User: What chemical problem does this site on the bacterial ribonuclease VapC pose for an antibody?

Model: It mixes grease with charge. A helical stretch rich in leucine lies beside arginines and acidic residues, so a binder has to cover nonpolar surface while accommodating charges of both signs. Every structure and binding effect discussed here is predicted by computation, not measured.

User: The target sequence is: MILLDTNVLSELARAVPEPNVLAWAGTVTVADLCTTTITEAELRFGLALLPTGKRQAQLTQAVEMVLATVVQHRVLPFDRTAAQAYADLASARRRRGRPVDTADLQIQAIGLAHSVTAIATRNTSDFADCGIPIVNPWQAP

The starting antibody Fv is: VH: QVQLQESGPGLVKPSQTLSLTCSFSGFKFNKPTVGVGWIRQPSGKGLEWLAHINDFFGDDYNPSLKSRLTISKDTSKNQVSLKITSVTAADTAVYFCARIDMEERAFDSWGQGTLVTVSS VL: DIQMTQSTSSLSASVGDRVTITCRASQSVENDLNWYQQKPGKAVKLLIYWASKLHSGVPSRFSGSGSGTDYTLTISSLQQEDFATYFCQQYYSEPITFGQGTKLEIK

Predicted starting complex, target first:
Amino acid sequence: MILLDTNVLSELARAVPEPNVLAWAGTVTVADLCTTTITEAELRFGLALLPTGKRQAQLTQAVEMVLATVVQHRVLPFDRTAAQAYADLASARRRRGRPVDTADLQIQAIGLAHSVTAIATRNTSDFADCGIPIVNPWQAP
Amino acid sequence: QVQLQESGPGLVKPSQTLSLTCSFSGFKFNKPTVGVGWIRQPSGKGLEWLAHINDFFGDDYNPSLKSRLTISKDTSKNQVSLKITSVTAADTAVYFCARIDMEERAFDSWGQGTLVTVSS
Amino acid sequence: DIQMTQSTSSLSASVGDRVTITCRASQSVENDLNWYQQKPGKAVKLLIYWASKLHSGVPSRFSGSGSGTDYTLTISSLQQEDFATYFCQQYYSEPITFGQGTKLEIK
Repeated sequence: MILLDTNVLSELARAVPEPNVLAWAGTVTVADLCTTTITEAELRFGLALLPTGKRQAQLTQAVEMVLATVVQHRVLPFDRTAAQAYADLASARRRRGRPVDTADLQIQAIGLAHSVTAIATRNTSDFADCGIPIVNPWQAP
Repeated sequence: QVQLQESGPGLVKPSQTLSLTCSFSGFKFNKPTVGVGWIRQPSGKGLEWLAHINDFFGDDYNPSLKSRLTISKDTSKNQVSLKITSVTAADTAVYFCARIDMEERAFDSWGQGTLVTVSS
Repeated sequence: DIQMTQSTSSLSASVGDRVTITCRASQSVENDLNWYQQKPGKAVKLLIYWASKLHSGVPSRFSGSGSGTDYTLTISSLQQEDFATYFCQQYYSEPITFGQGTKLEIK
């Protein structure tokens, strides 16, 4: 399972995604893709904050479609195993003096708890050193 | 400390493309709740929203100007750019970039503005 | 499009005065109404968001009120630094629109 971070999932929801991201998506099997409840929460919160209207409705529909078709509702939870992994990751980052957003650490923790094989993200520096291979779909293979 | 700064050409000839750059610091652009937008003010007139961009939800444009506007981002440089094609004297204005805080639903931090004059 | 009208373009007042600036929307904006301060040569400053919430670092003499289509910015005791142009702006629906501004001048 390859865990898609929020920025990868939102890019795939665009009408015209970045060519490098599309090329990367063409190299992976859809059945291997997942995301997290943290990513879903971030996207749904951002959508709720948009001005009321047609654009908000269209973007909401695009996110629903990507959740249904790209990850086929494989949305991994922040469970008790993830909570322990989060504590370990967050404390290690704090000891190194390199704090990272809570959401990014929670995504990494879910990845560890559910034994994902990679995390796909544009934000590679904040995901580095978590013990999971990191893929940046914006970079050429 | 949140800071935004506009840079632009100062003077542009009619029918050319106006290019503006917003350089910002003190916040993370790569969040669903943050955007950067462009607003302009012709001399002695009010404020007109032009466009904004969010790293997750993409770009949005003022419909009256949409055919001439392109907003883009360079996340690695903390920059957002605006292009306006086929400029006329009506495009002479002070141009501002501003951060959008989507939780406040407001432009909560502004640059000082850059004057662009369209003249032959 | 939602039009924002500030019926008074210019207002004269003295230091210490209580000043009220009004803004009317062409349809309900459901408190998605912001107030900004603009001074020449300076960055525009957010004062009030959500019709009545004071933005961080803004003096408590500024307050916002109103609902539906009618909104007000009040300065309870005018200071020398408060002479500026004030704009309302709605974030309820696209396109995002501003009032034309009210210039507050020294009497």

Numbering is sequential along each chain. Binder residues are marked VH or VL, and unmarked ones belong to the target. What happens with VH D55R and VH M102Q?

Model: This step is predicted to be severely damaging. Originally VH D55 forms a salt bridge with R122, and VH M102 lies against L49 and L50. The variant cannot be placed reliably. Charge repulsion and the loss of a nonpolar contact are both plausible causes. The starting design remains the incumbent.

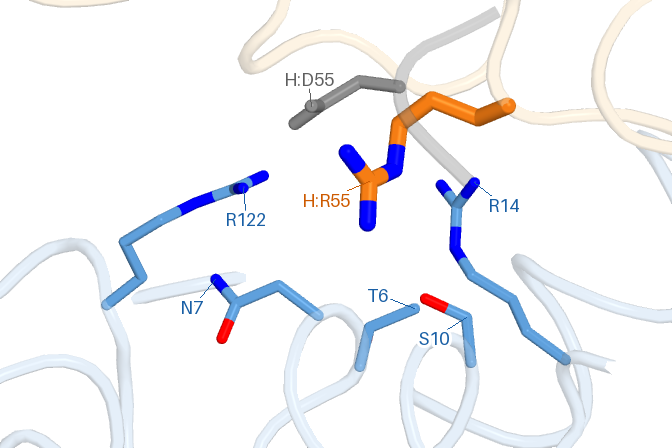
VH D55R is overlaid on the earlier pose near R14 and R122, with the old side chain gray, the new one orange and target residues blue. In every panel, a dashed line is a polar contact in that particular model; only those that persist from model to model count as bonds in the text.

User: What about VH F56Y with VH D60W?

Model: The modelled interaction gets stronger, making this the incumbent. VH Y56 covers T6, N7 and S10 just as phenylalanine does, and its hydroxyl may suit that polar patch. VH W60 gives up the aspartate's salt bridge to R55 but still rests against that arginine, and also reaches L50 and L59. Burying more nonpolar surface could outweigh the lost charge pair, though neither edit is tested alone.

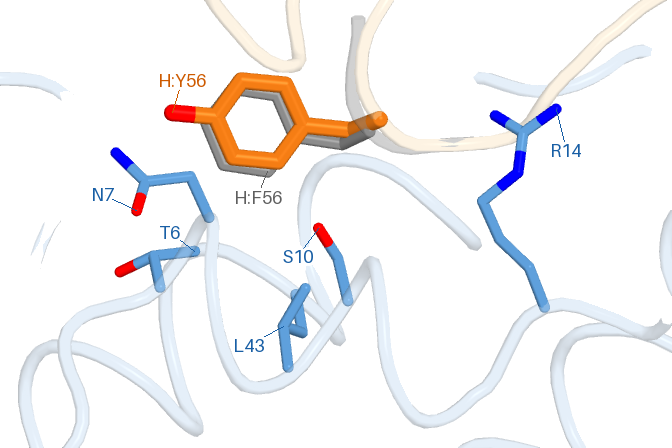
VH F56Y is shown with T6, N7, S10, R14 and L43.

User: How do VH Y56F, VH W60N and VL E94A fare?

Model: They are expected to reduce affinity and are dropped. VH F56 keeps T6 and S10 but loses N7, while VH N60 keeps R55 but loses both leucines. VL E94 contacts P51 and has a backbone hydrogen bond with T52, whereas alanine only grazes them. Nearby, VL S93 trades packing against T52 for a hydrogen bond to its backbone. Thinner packing overall may explain the decline.

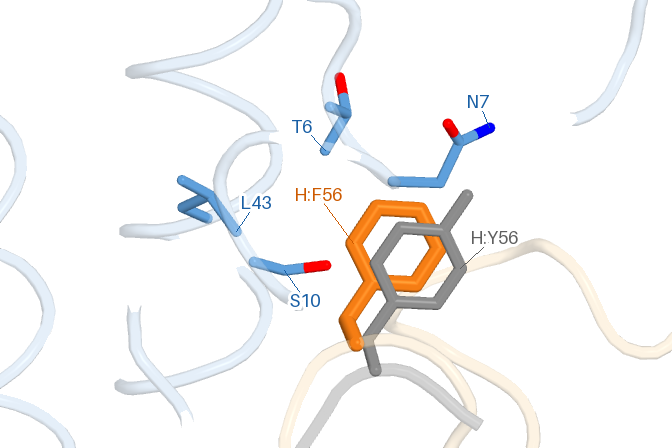
VH Y56F appears beside T6, N7, S10 and L43.

User: And VH G35A, VL V29I and VL I96L?

Model: This step is predicted to be advantageous, and all three edits carry forward. Neither VH position 35 nor VL position 29 touches the target consistently, before or after. VL L96 in CDR-L3 newly brushes P51, while VH M102 loses contact with L50. These contacts do not explain the gain.

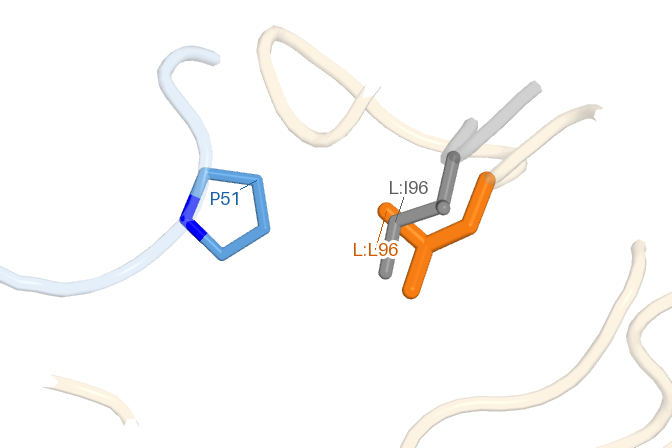
VL I96L is drawn with P51.

User: What follows from VH D55K, VH R105L and VL Y92S?

Model: The modelled interaction gets much weaker, so the incumbent stands. The antibody adopts a different pose, in which VH K55 lacks the salt bridge to R122 and only skims E42 and D101. In CDR-H3, VH R105 donates hydrogen bonds to the backbone of L49 and L50; leucine's side chain cannot, and it settles against R55. VL S92 loses the tyrosine residue's hydrogen bonds with T52. Removing several polar anchors together may be what shifts the pose.

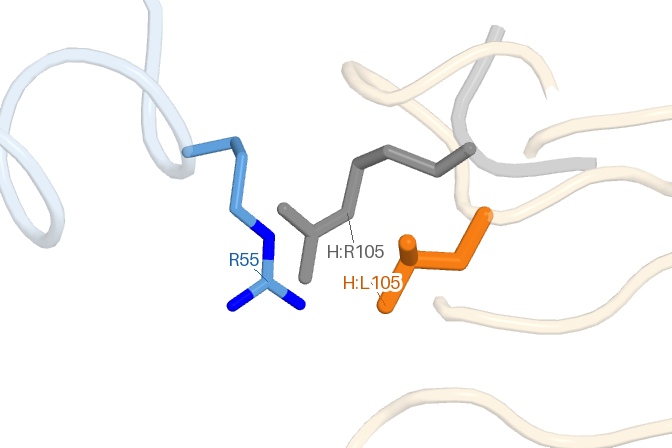
VH R105L is shown near R55, with the old binder overlaid on the new pose.

User: What do VH T33M and VL E94A do?

Model: Together they are expected to enhance affinity, and the variant becomes the incumbent. In CDR-H1, VH T33 contacts F45 and L49, whereas methionine lies over F45 and G46. Its flexible, nonpolar chain may fill the space that glycine leaves open. VL A94 exchanges the glutamate's packing against P51 and R55 for glancing contact with P51 and T52. Elsewhere, VH K31 gains a salt bridge to D104, VH F57 reaches L50, and VH R105 leans on L49. VL E94A also occurs in a rejected step, so its own contribution is unclear.

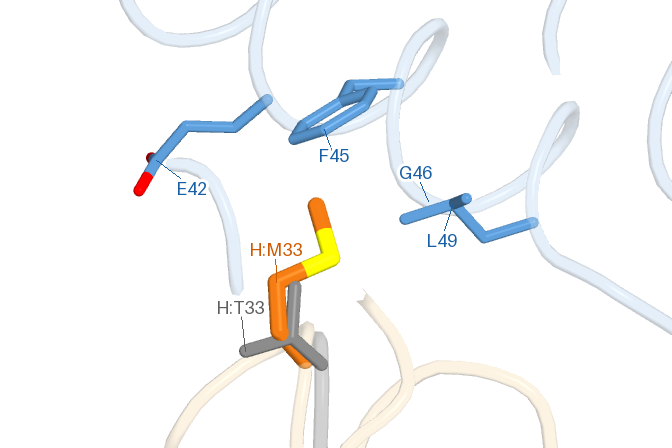
VH T33M sits among E42, F45, G46 and L49.

User: How about VH W60Y and VH E103F?

Model: The pair is predicted to be highly damaging and is discarded. In the incumbent, VH W60 spans L50, R55 and L59, and VH E103 rests against F45. With no dependable pose for the variant, its contacts are unknown. Tyrosine may cover less than tryptophan, or phenylalanine may fit poorly beside F45.

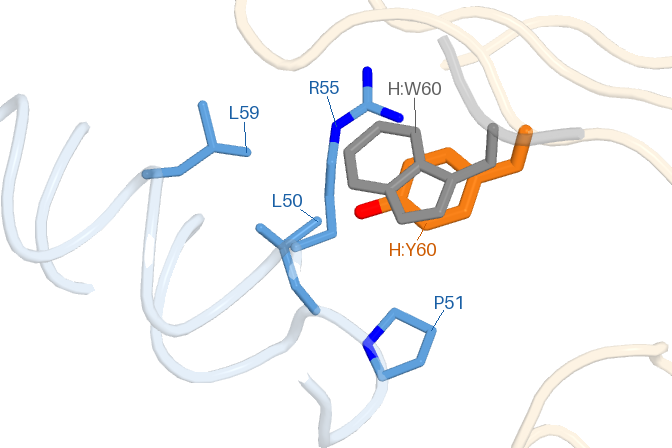
VH W60Y is pictured with L50, P51, R55 and L59.

User: What is the effect of VH N30S, VH R105K and VL Y91D?

Model: They are expected to reduce affinity sharply, leaving the incumbent in place. VH N30 hydrogen-bonds to N123, but serine merely brushes N7. VH K105 still touches L49, yet lacks arginine's hydrogen bonds to the target backbone, suggesting that positive charge alone is insufficient. VL D91 retains little of the tyrosine's contact with P51, and VL Y92 loses a hydrogen bond to T52.

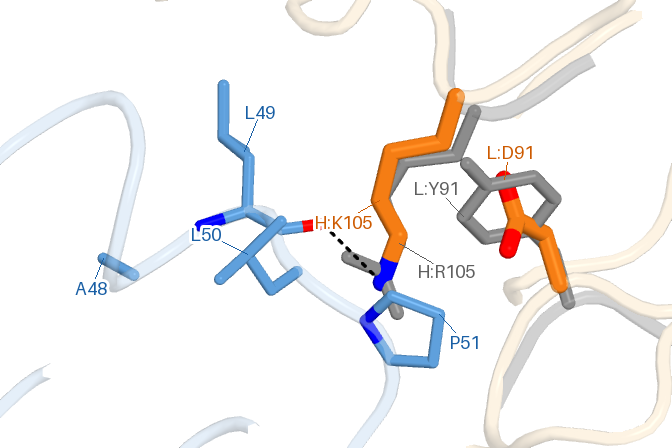
VH R105K and VL Y91D are shown around A48, L49, L50 and P51.

User: And VH R105Y with VL Y91M?

Model: The modelled interaction becomes far weaker, and neither edit is kept. They remove the guanidinium group that bonds to the L49 and L50 backbone and the aromatic ring that lies against P51. Either loss could matter, but no trustworthy pose emerges to show what the replacements do.

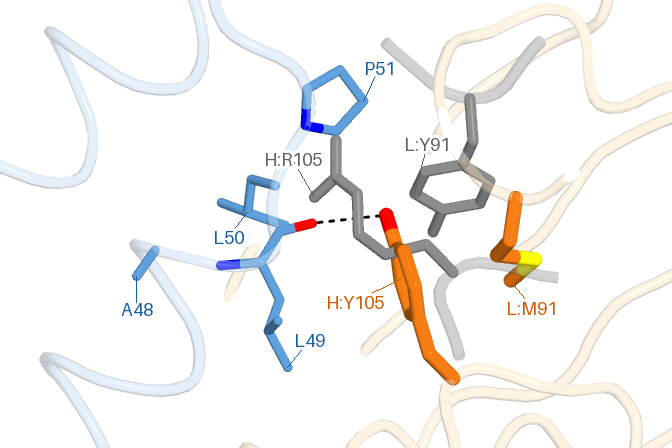
VH R105Y and VL Y91M appear with A48, L49, L50 and P51.

User: What comes of VH Y56R and VL Y91N?

Model: This step is predicted to be very damaging, so the incumbent holds. VH R56 keeps T6 and S10 and adds a backbone hydrogen bond with R14, but loses N7. VL N91 hardly reaches P51. The salt bridges from VH K28 to D126 and VH K31 to D104 also disappear, and VH M33 shifts from G46 to L49. The two rings may help seat the wider interface.

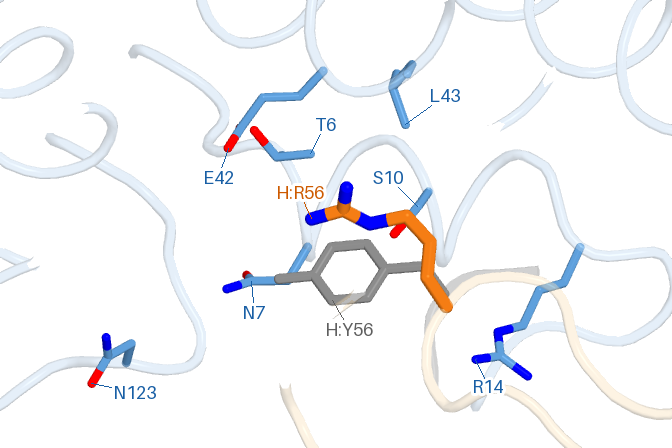
VH Y56R is drawn with neighbours including T6, N7, S10 and R14.

User: How do VH N30L and VH F57P turn out?

Model: They are expected to reduce affinity greatly and are set aside. VH L30 loses the hydrogen bond to N123. VH F57 nestles among L43, G46, L47 and L50 and has a backbone hydrogen bond with R55, whereas proline meets A113 in a different pose. Proline removes the aromatic ring and restricts the backbone, either of which could unseat CDR-H2.

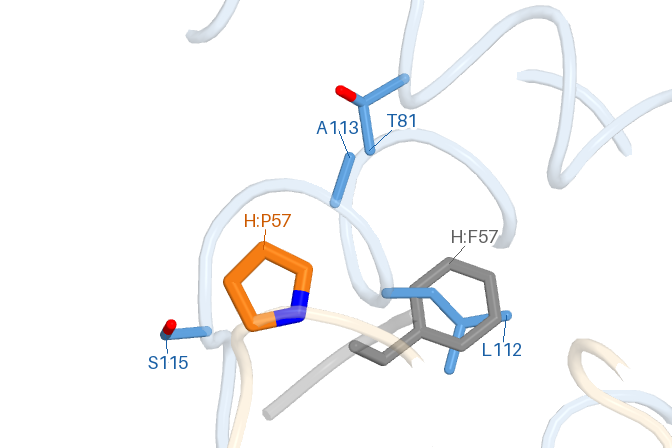
VH F57P is shown near T81, L112, A113 and S115, with the old binder superimposed on the new pose.

User: What about VH N30T and VH N54Q?

Model: The modelled interaction weakens substantially, and the incumbent is unchanged. VH T30 has no lasting target contact, so the bond to N123 is again missing. VH position 54 moves from grazing R14 to grazing L50. VH M33 swaps G46 for L49, and VL S93 gains a hydrogen bond to the T52 backbone. Losing N123 is a plausible cause, though the longer glutamine could also disturb its loop.

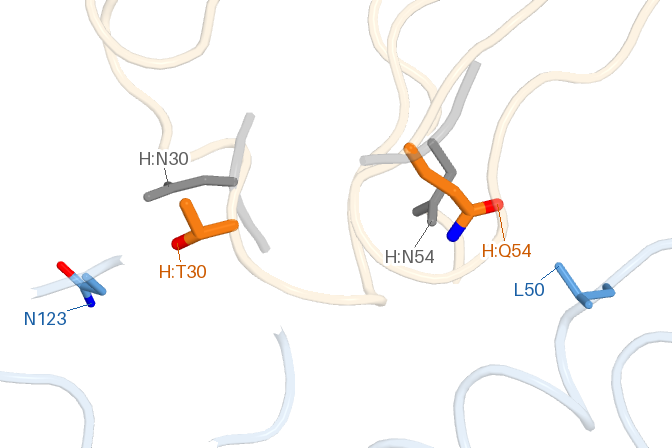
VH N54Q and VH N30T are displayed with L50 and N123.

User: What happens with VH G58R, VH D59Q and VL Y92H?

Model: The combination is predicted to be strongly damaging and is not retained. In the incumbent, VH G58 lightly touches R14 and R55, VH D59 has a backbone hydrogen bond with R55, and VL Y92 packs and hydrogen-bonds with T52. The variant's placement is uncertain, but adding a positive charge and removing a negative one near two arginines could be unfavorable.

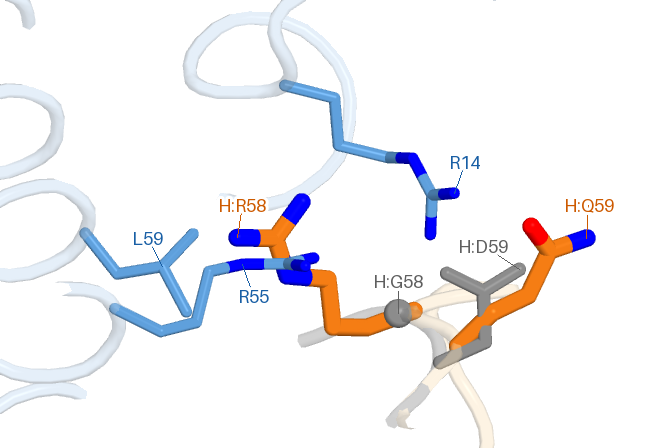
VH G58R and VH D59Q are overlaid on the earlier pose beside R14, R55 and L59.

User: And VH F57V with VH D59T?

Model: The modelled interaction gets far weaker, so the incumbent stays. Both original residues have backbone hydrogen bonds with R55, and the variant has no reliable pose for comparison. Valine is nonpolar but may be too short to cover the leucine patch under VH F57. The edit at VH D59 may also contribute.

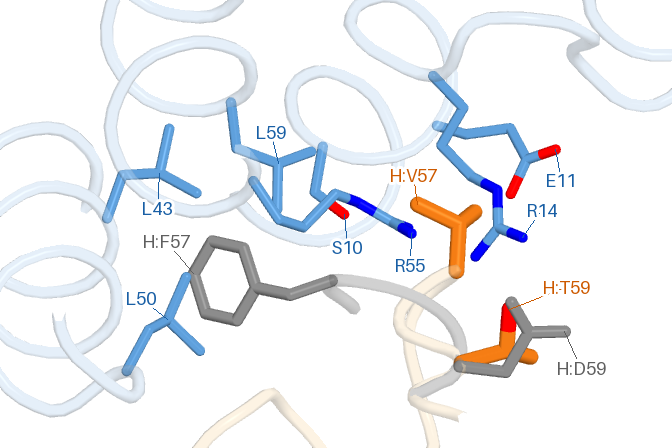
VH F57V and VH D59T appear with residues including L43, L50, R55 and L59.

User: Which design is best overall?

Model: The incumbent, carrying VH T33M, VH G35A, VH F56Y, VH D60W, VL V29I, VL E94A and VL I96L. Together these are expected to enhance affinity greatly over the start, and the interface is predicted with confidence.

Its sequence is: VH: QVQLQESGPGLVKPSQTLSLTCSFSGFKFNKPMVAVGWIRQPSGKGLEWLAHINDYFGDWYNPSLKSRLTISKDTSKNQVSLKITSVTAADTAVYFCARIDMEERAFDSWGQGTLVTVSS VL: DIQMTQSTSSLSASVGDRVTITCRASQSIENDLNWYQQKPGKAVKLLIYWASKLHSGVPSRFSGSGSGTDYTLTISSLQQEDFATYFCQQYYSAPLTFGQGTKLEIK

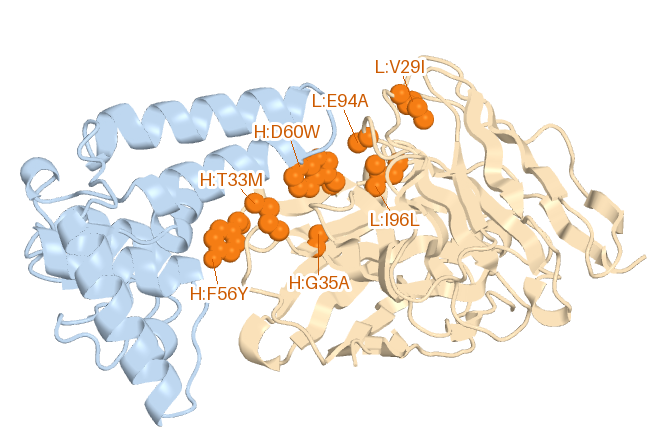
The whole final complex shows the target in pale blue, the binder in pale orange and side chains that differ from the start as orange spheres.

User: What does this target want from a binder?

Model: The predictions favor an aromatic CDR-H2, with VH Y56 over T6, N7 and S10, and VH F57 and VH W60 on the leucine patch. They also favor nonpolar VH M33 by F45 and G46, and the ring of VL Y91 against P51.

Around that core they favor matched polar partners: VH K28 and VH K31 for the target's aspartates, acidic VH D55 for R122, and the amide of VH N30 for N123. Hydrogen bonds involving backbone link VH R105 to L49 and L50, VH D59 to R55, and VL Y92 to T52.

They disfavor positive charge at VH positions 55, 56 and 58, smaller side chains at VH positions 57 and 60, and replacement of VH N30, VH R105 or VL Y91. Because every step combines edits, these preferences for individual positions remain inferences.